The target is a MaoC family dehydratase from an unclassified Novosphingobium.

Target sequence: MSSAIEDFIRANEGQSQLSDWMLVDQDLIDRFADTTRDWMFMHVDAEKAAETEFGGTIAHGFLLLSLFAPLRGEIERPRVPGLRTGLNYGLDRVRFVSPVRSGSRIRARFTISELSLEAPDKLREVMDVTLEVEGSERPAVVARWLTMYLL

Starting nanobody, numbered sequentially along the chain: EVQLVESGGGLVRAGGSLRLSCAASLRSSTSRIHSSGWFRQDPGKEREFVAAIRWRGGITSYPDSVKGRFTISKDNARNAVYLQMNNLKPEDTAVYYCAVNLVIQLDERKFDYWGQGTQVTVSS

Co-folded model of the target and the binder:
């Protein structure tokens, strides 16, 4: 007889979900710049950024990475049986593939590529994340994001 | 991309209740409301945040001035937003505006689309 966790793994490993669109506007970029003290001109100076190959200001790569959390909050996820808490367990790999212009809409495609019990009370999840940009065939970010669920 | 029409305003005595409604008409069949809010404004003053609701999960937010008296709600099937206002006070008199976002907006008080407003008047 399968456990509830084994049933959960069987039902969810390999599944993909897509978030709604999120606006990345200049106010968001400016606030991130202020918080992180990263005021590189390509992010915050509209006149200088307009002279670059980007044609305008762009979001920080680390801002886009940080948005994985709120974007994950915008997908429907089945409840993990017996969950006490989930911990951000890091990333195996991150690539910043293409820039995101201020005013762009992004969304995240989450694929649960691995679910495994590392211990009776610990479920490891690996999500492949692709951050898509409206109107672009190239993603902005691709990453492998690890979560540890304490049961 | 969306039209918003408020209704339910009017004149009410202090201590009374009103329920405001906001009907949203989406131009695109693939658009959906992500979040909604209510704001109010007295003549000559800045617009004041009153309530917000994120449609996924139903998470709400209120300022202290109305918390416990006002309740925001939504109806997914009708694309509608409501504001139940109880224990109304003369200082609640204002034009009330419905607002929505069609995309994720991390600032809960920032909205892209607005209605024309409905008057609420609370008499002593």
């Amino acid at each position: 007889m399968s456990s509830a966790i084994e049933d959960f793994i069987r039902a969810n490993e390999g599944q993909s979900q897509l978030s709604d669109w999120m606006l990345v506007d200049q106010d968001l970029i400016d606030r991130f710049a202020d918080t992180t003290r990263d005021w590189m001109f390509m992010h915050v100076d509209a006149e200088k950024a307009a002279e670059t190959e980007f044609g305008g200001t762009i979001a920080h790569g680390f801002l886009l990475l940080s948005l994985f959390a709120p974007l994950r909050g915008e997908i429907e996820r089945p409840r993990v049986p017996g969950l006490r808490t989930g911990l951000n367990y890091g990333l195996d790999r991150v690539r910043f593939v293409s820039p995101v212009r201020s005013g762009s809409r992004i969304r995240a495609r989450f694929t649960i590529s691995e679910l495994s019990l590392e211990a009776p009370d610990k479920l490891r999840e690996v999500m492949d994340v692709t951050l898509e940009v409206e109107g672009s065939e190239r993603p902005a970010v691709v990453a492998r994001w690890l979560t540890m669920y304490l049961l | 991309e969306v039209q918003l029409v408020e209704s339910g305003g009017g004149l009410v005595r202090a201590g009374g209740s009103l329920r405001l409604s906001c009907a949203a008409s989406l131009r695109s069949s693939t658009s959906r409301i992500h979040s909604s809010g209510w704001f109010r404004q007295d003549p000559g003053k800045e617009r004041e945040f009153v309530a917000a609701i994120r449609w996924r999960g139903g998470i709400t937010s209120y300022p202290d001035s109305v918390k416990g008296r006002f309740t925001i709600s939504k109806d997914n099937a009708r694309n509608a937003v409501y504001l139940q206002m109880n224990n109304l006070k003369p200082e609640d008199t204002a034009v009330y505006y419905c607002a929505v976002n069609l995309v994720i907006q991390l600032d809960e008080r920032k909205f892209d689309y607005w209605g024309q407003g409905t008057q609420v008047t609370v008499s002593s």

All structures and binding effects here are computed predictions, not measurements.

Trial 1 is I104D in the nanobody's CDR3. I104 rests against target D20, W21, M22 and E74, and forms a backbone-to-backbone hydrogen bond with W21. The sequence containing I104D is predicted to bind far more loosely than the starting design, which remains the current lead. No reliable pose emerges. Aspartate probably sacrifices nonpolar contact while putting negative charge between two target acids.

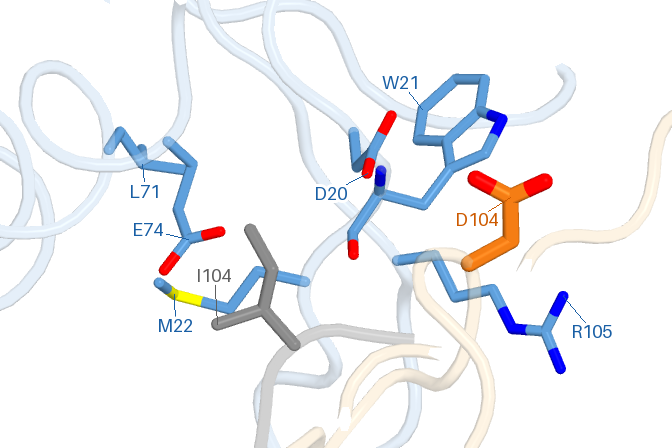
I104D laid onto the earlier pose, with the old side chain gray, the new one orange and target residues including D20, W21 and E74 blue. Dashes in these pictures mark polar contacts in a single prediction; some don't hold up in repeat predictions, and the text doesn't count them.

Trial 2, I104E, replaces the same isoleucine with a longer acid. The predicted verdict is a severely impaired binder, again with no dependable pose. The extra methylene rescues nothing, suggesting that this spot dislikes a carboxylate at either length.

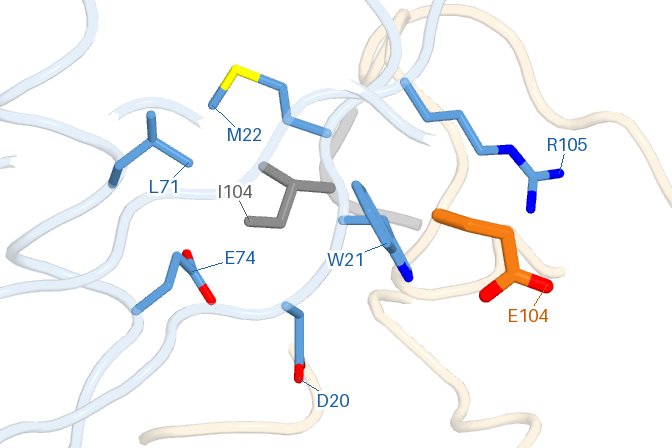
I104E overlaid on the earlier pose, beside target D20, W21, M22 and E74.

Trial 3 combines R32G in CDR1 with R56H in CDR2. R32 forms a salt bridge with target D20, while R56 lies along target E74, I75 and E76 and hydrogen-bonds to the I75 backbone. Here the pair lowers predicted binding, and the pose is uncertain. Losing positive charge opposite acidic residues is a plausible cause, though the mutations cannot be separated.

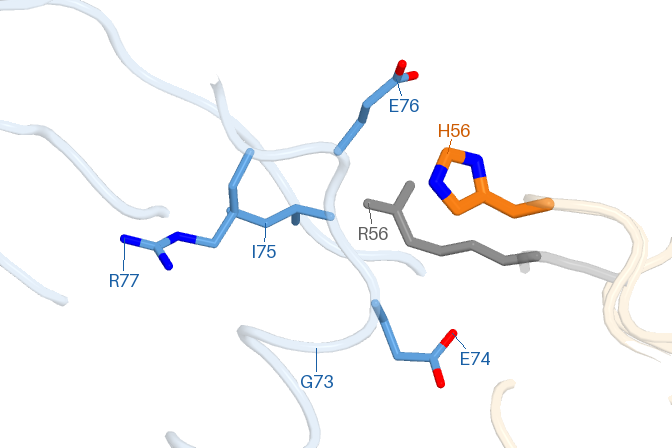
R56H with the target stretch from G73 to R77.

Trial 4 makes S35D in CDR1 and V103D, Q105P and D107S in CDR3. V103 sits against target W21 and R105. Binder Q105 and D107 only graze target L23 and R31, respectively, and S35 has no lasting contact. This variant is expected to bind much less tightly than the current lead. With so many changes and no trustworthy pose, the cause stays open.

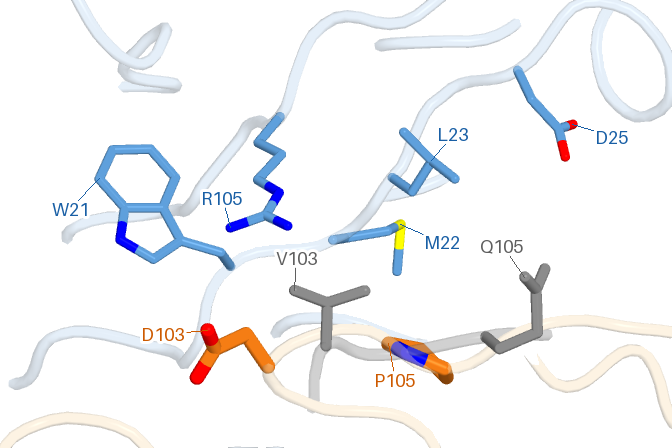
V103D and Q105P overlaid on the earlier pose, near target W21, L23 and R105.

Trial 5 pairs R56A with Q105D, changing the arginine along target E74 to I75 and E76, and the glutamine brushing target L23. Should these be adopted, the target is predicted to be held far more weakly. The new contacts are unresolved, but removing a positive charge and adding a negative one likely suits this acidic surface poorly.

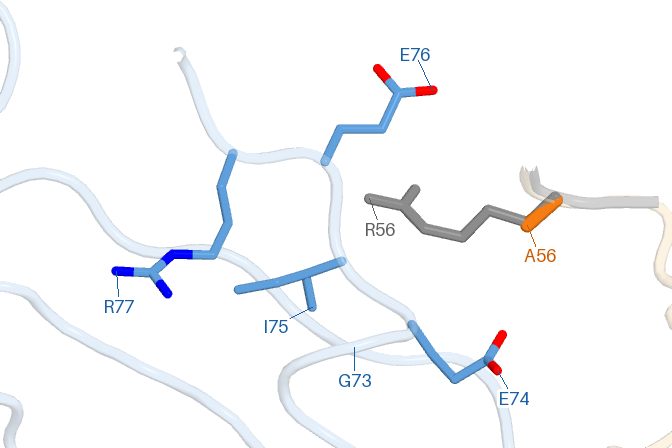
R56A overlaid on the earlier pose, beside target E74, I75 and E76.

Trial 6 is R54V, at a CDR2 arginine that forms a salt bridge with target E74. For this variant, predicted binding deteriorates, and no pose is convincing. Valine has neither the reach nor the charge to pair with the glutamate, which probably explains the loss.

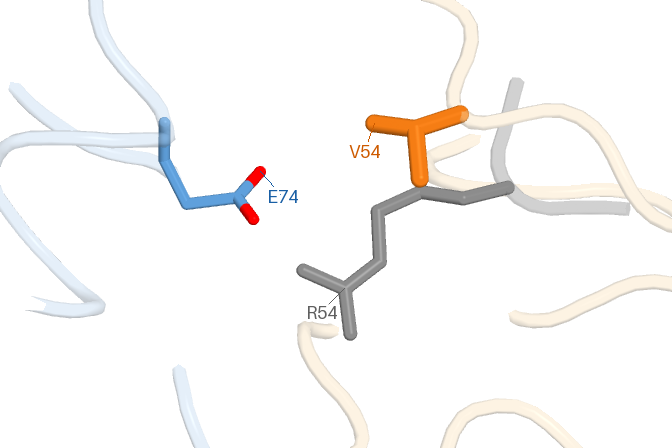
R54V with target E74.

Trial 7 is S29P, at a CDR1 serine with no persistent target contact. The sequence containing S29P is predicted to bind more tightly and becomes the current lead. P29 makes no steady contact either, so contacts do not explain the gain. Proline restricts the backbone and might favor a useful loop shape.

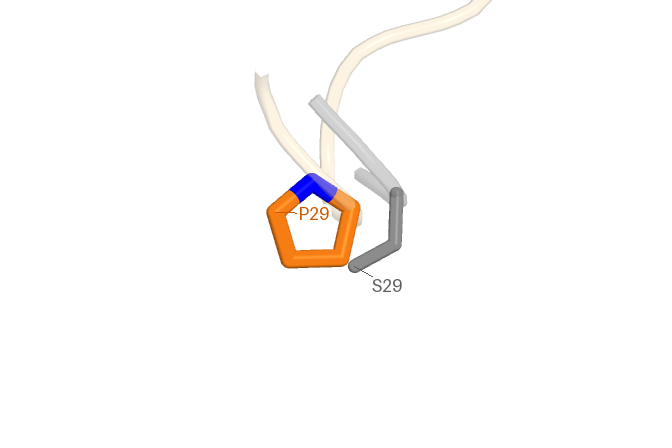
S29P, with no target residue close enough to be drawn.

Trial 8 brings R56Y, V103E, I104A and L106F. In the current lead, R56 hydrogen-bonds to the target backbone at G73, E74 and I75 and pairs with E76. V103 and I104 keep their packing around target W21, I104 also bonds to the target L23 backbone, and L106 touches target M22 and L28. The computed verdict is a greatly impaired binder without a reliable pose. Changing charge and shape across the aliphatic CDR3 patch may spoil its fit, on top of losing the arginine.

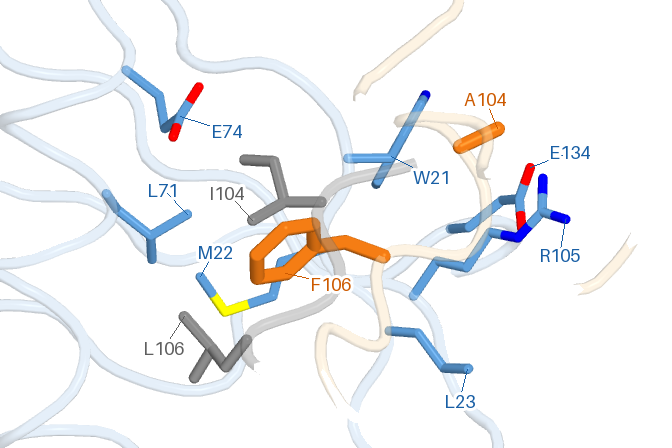
I104A and L106F overlaid on the earlier pose, with target W21, M22, L23 and E74.

Trial 9 is R32D with D107W. R32 pairs with target D20, and D107 now forms a salt bridge with target R31 while sitting near the like-charged target D27. Here the mutations sharply lower predicted binding. The placement is uncertain, but neither salt bridge can survive, and binder D32 could repel target D20.

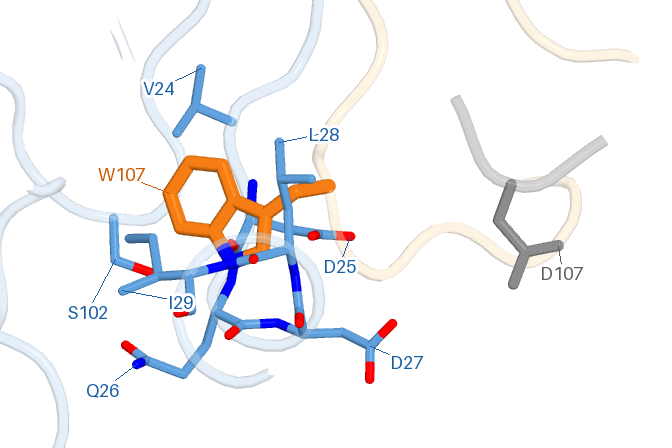
D107W overlaid on the earlier pose, near target D25, D27 and L28.

Trial 10 applies R54K and R56D to the CDR2 arginines that engage target E74 and its neighbors. The variant is expected to bind far less tightly than the current lead, and it has no credible pose. Lysine keeps the charge, so reversing it at binder position 56 is the likelier problem, although this trial does not isolate that.

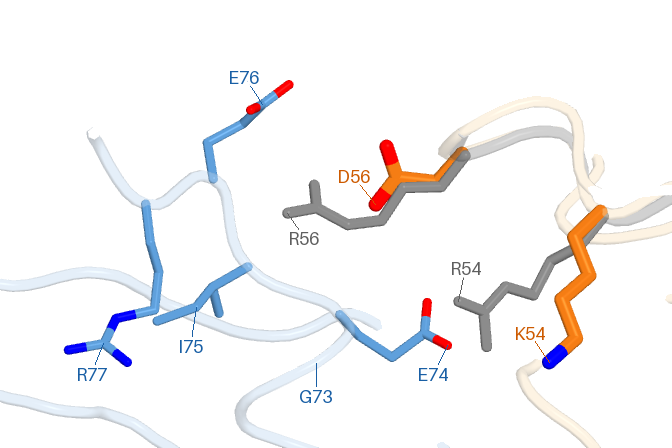
R56D and R54K overlaid on the earlier pose, alongside target G73 to R77.

Trial 11 combines V103D, Q105P, D107R and D112K in CDR3. V103 contacts target W21 and R105, and D107 pairs with target R31. Binder Q105 skims target L23 and D25, and D112 just reaches L23. Should this set be adopted, the modelled hold on the target will weaken.

The pose shifts. Binder D103 forms a salt bridge with target R105, P105 has no steady contact, R107 approaches the like-charged target R31, and K112 still grazes target L23. Binder H34 and R54 pick up target D20, and R54 bonds to the target E74 backbone. These gains apparently fail to offset the losses: R56 packing against target E74, the I104 backbone bond to target L23, and L106 contact with target M22.

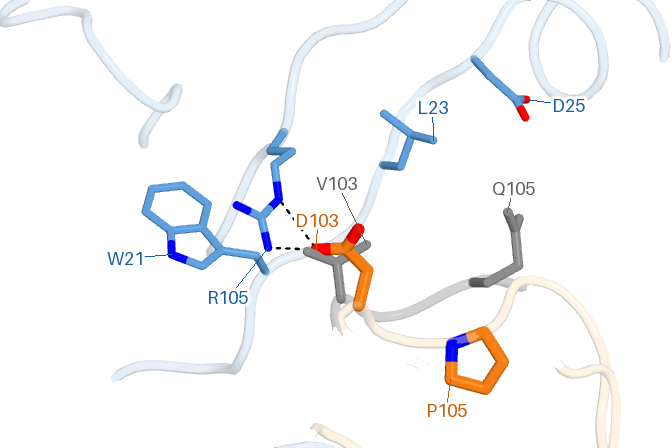
V103D and Q105P with target W21, L23, D25 and R105.

Trial 12 makes R56D, V103I, I104F and Y113T. R56 engages target G73 to E76, V103 and I104 both lean on target W21, and Y113 lightly touches target R105. For this variant, predicted binding deteriorates badly, leaving no dependable pose. Repulsion of the new aspartate and crowding by phenylalanine are both plausible.

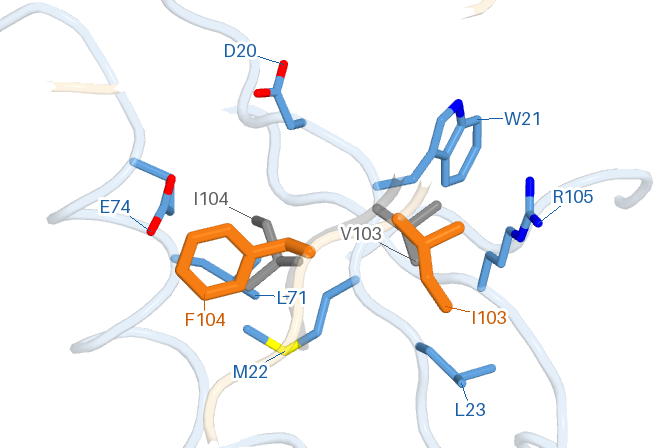
I104F and V103I overlaid on the earlier pose, with target W21, M22, E74 and R105.

Trial 13 tests D107R alone, at the aspartate between target D27 and R31. Here the mutation keeps predicted binding about steady, and it is not carried forward. R107 pairs with target D27 but sits near R31, so it seems to trade one attraction and repulsion for another. Elsewhere, binder H34 and R56 gain target D20, and R56 bonds to the target L18 backbone. Meanwhile R56 stops packing against target E74, I104 loses its bond to target L23, and binder K110 loses its salt bridge to target D25.

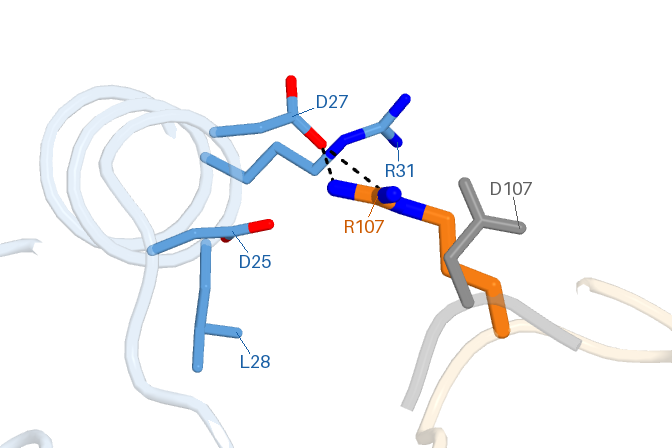
D107R with target D25, D27, L28 and R31.

Trial 14 is R54P, replacing the arginine paired with target E74. The variant is expected to bind less tightly than the current lead, and its pose is unclear. Valine fared similarly, so the missing salt bridge is a simpler explanation than anything peculiar to proline.

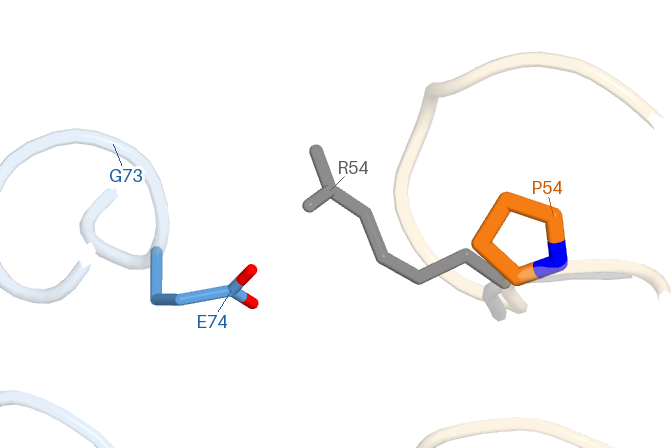
R54P with target G73 and E74.

Trial 15 pairs L106V with D112S. L106 lies against target M22 and L28, and D112 brushes target L23. Should both be adopted, the target is predicted to be held more tightly, so this becomes the current lead. Both new residues keep the old contacts, while V103 gains target L23 and K110 gains a salt bridge to target D27. A smaller side chain may let CDR3 settle differently, or shedding an acid may help against this acidic surface.

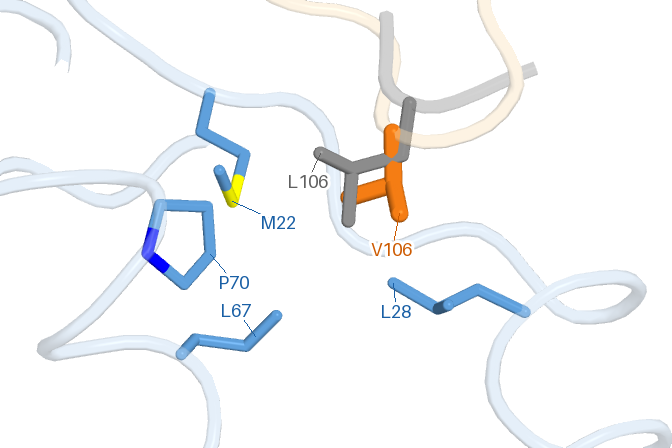
L106V with target M22, L28, L67 and P70.

Trial 16 makes G57R in CDR2 and V106L, D107N and E108P in CDR3. V106 touches target M22 and L28, D107 pairs with target R31, and G57 and E108 have no stable contacts. For this variant, predicted binding improves, making it the current lead.

The restored L106 keeps the same partners, and R57 and P108 make no steady contact. N107 hydrogen-bonds to target D27 and binder Q105 to target D25, while K110 gives up target D27. Neutral asparagine can donate a hydrogen bond where aspartate faced repulsion. That may help, as may the more positive overall charge or a stiffer loop, but no single mutation can take the credit.

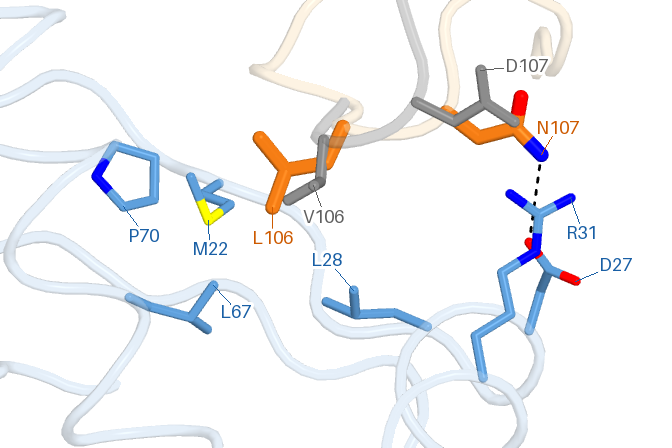
V106L and D107N with target M22, D27, L28 and R31.

Trial 17 is Q105P with K110Y. Both original residues engage target D25, the glutamine by a hydrogen bond and the lysine by a salt bridge. The sequence containing this pair is predicted to bind far more loosely, and the current lead stays. There is no reliable pose. Removing both partners of that aspartate is a likely cause, and proline may also distort the backbone next to binder I104.

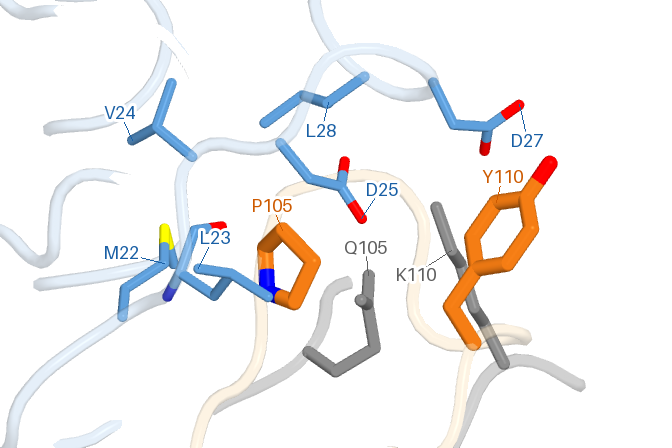
Q105P and K110Y overlaid on the earlier pose, near target L23, D25 and D27.

The best design overall comes from trial 16 and carries S29P, G57R, D107N, E108P and D112S. It is predicted to bind far better than the start, with moderate confidence in the modelled interface.

Final sequence: EVQLVESGGGLVRAGGSLRLSCAASLRSPTSRIHSSGWFRQDPGKEREFVAAIRWRRGITSYPDSVKGRFTISKDNARNAVYLQMNNLKPEDTAVYYCAVNLVIQLNPRKFSYWGQGTQVTVSS

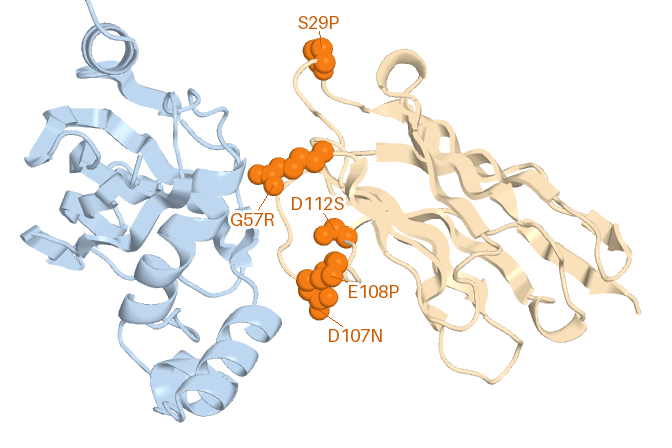
The final complex, with the target pale blue, the binder pale orange and side chains that differ from the start as orange spheres.

The predictions favor a binder with an aliphatic CDR3 core. I104 packs among target D20, W21, M22 and E74 and pairs its backbone with W21 and L23. V103 covers target W21, L23 and R105, and either leucine or valine at binder position 106 meets target M22 and L28.

Around that core, they favor positive charges and hydrogen-bond donors facing the target's acids: R54 and R56 at target E74, Q105 and K110 at target D25, and N107 at target D27. Proline at binder position 29 helps without steady contact, whereas R57, N107, P108 and S112 are supported only in combination.

The clearest things to avoid are an acid at binder position 104 and the loss of R54. Every variant replacing binder R32, R56, V103, Q105 or K110 also has weaker predicted binding, though always alongside other mutations. A new salt bridge seems to be worth little when it comes at the expense of the existing packing and backbone pairing.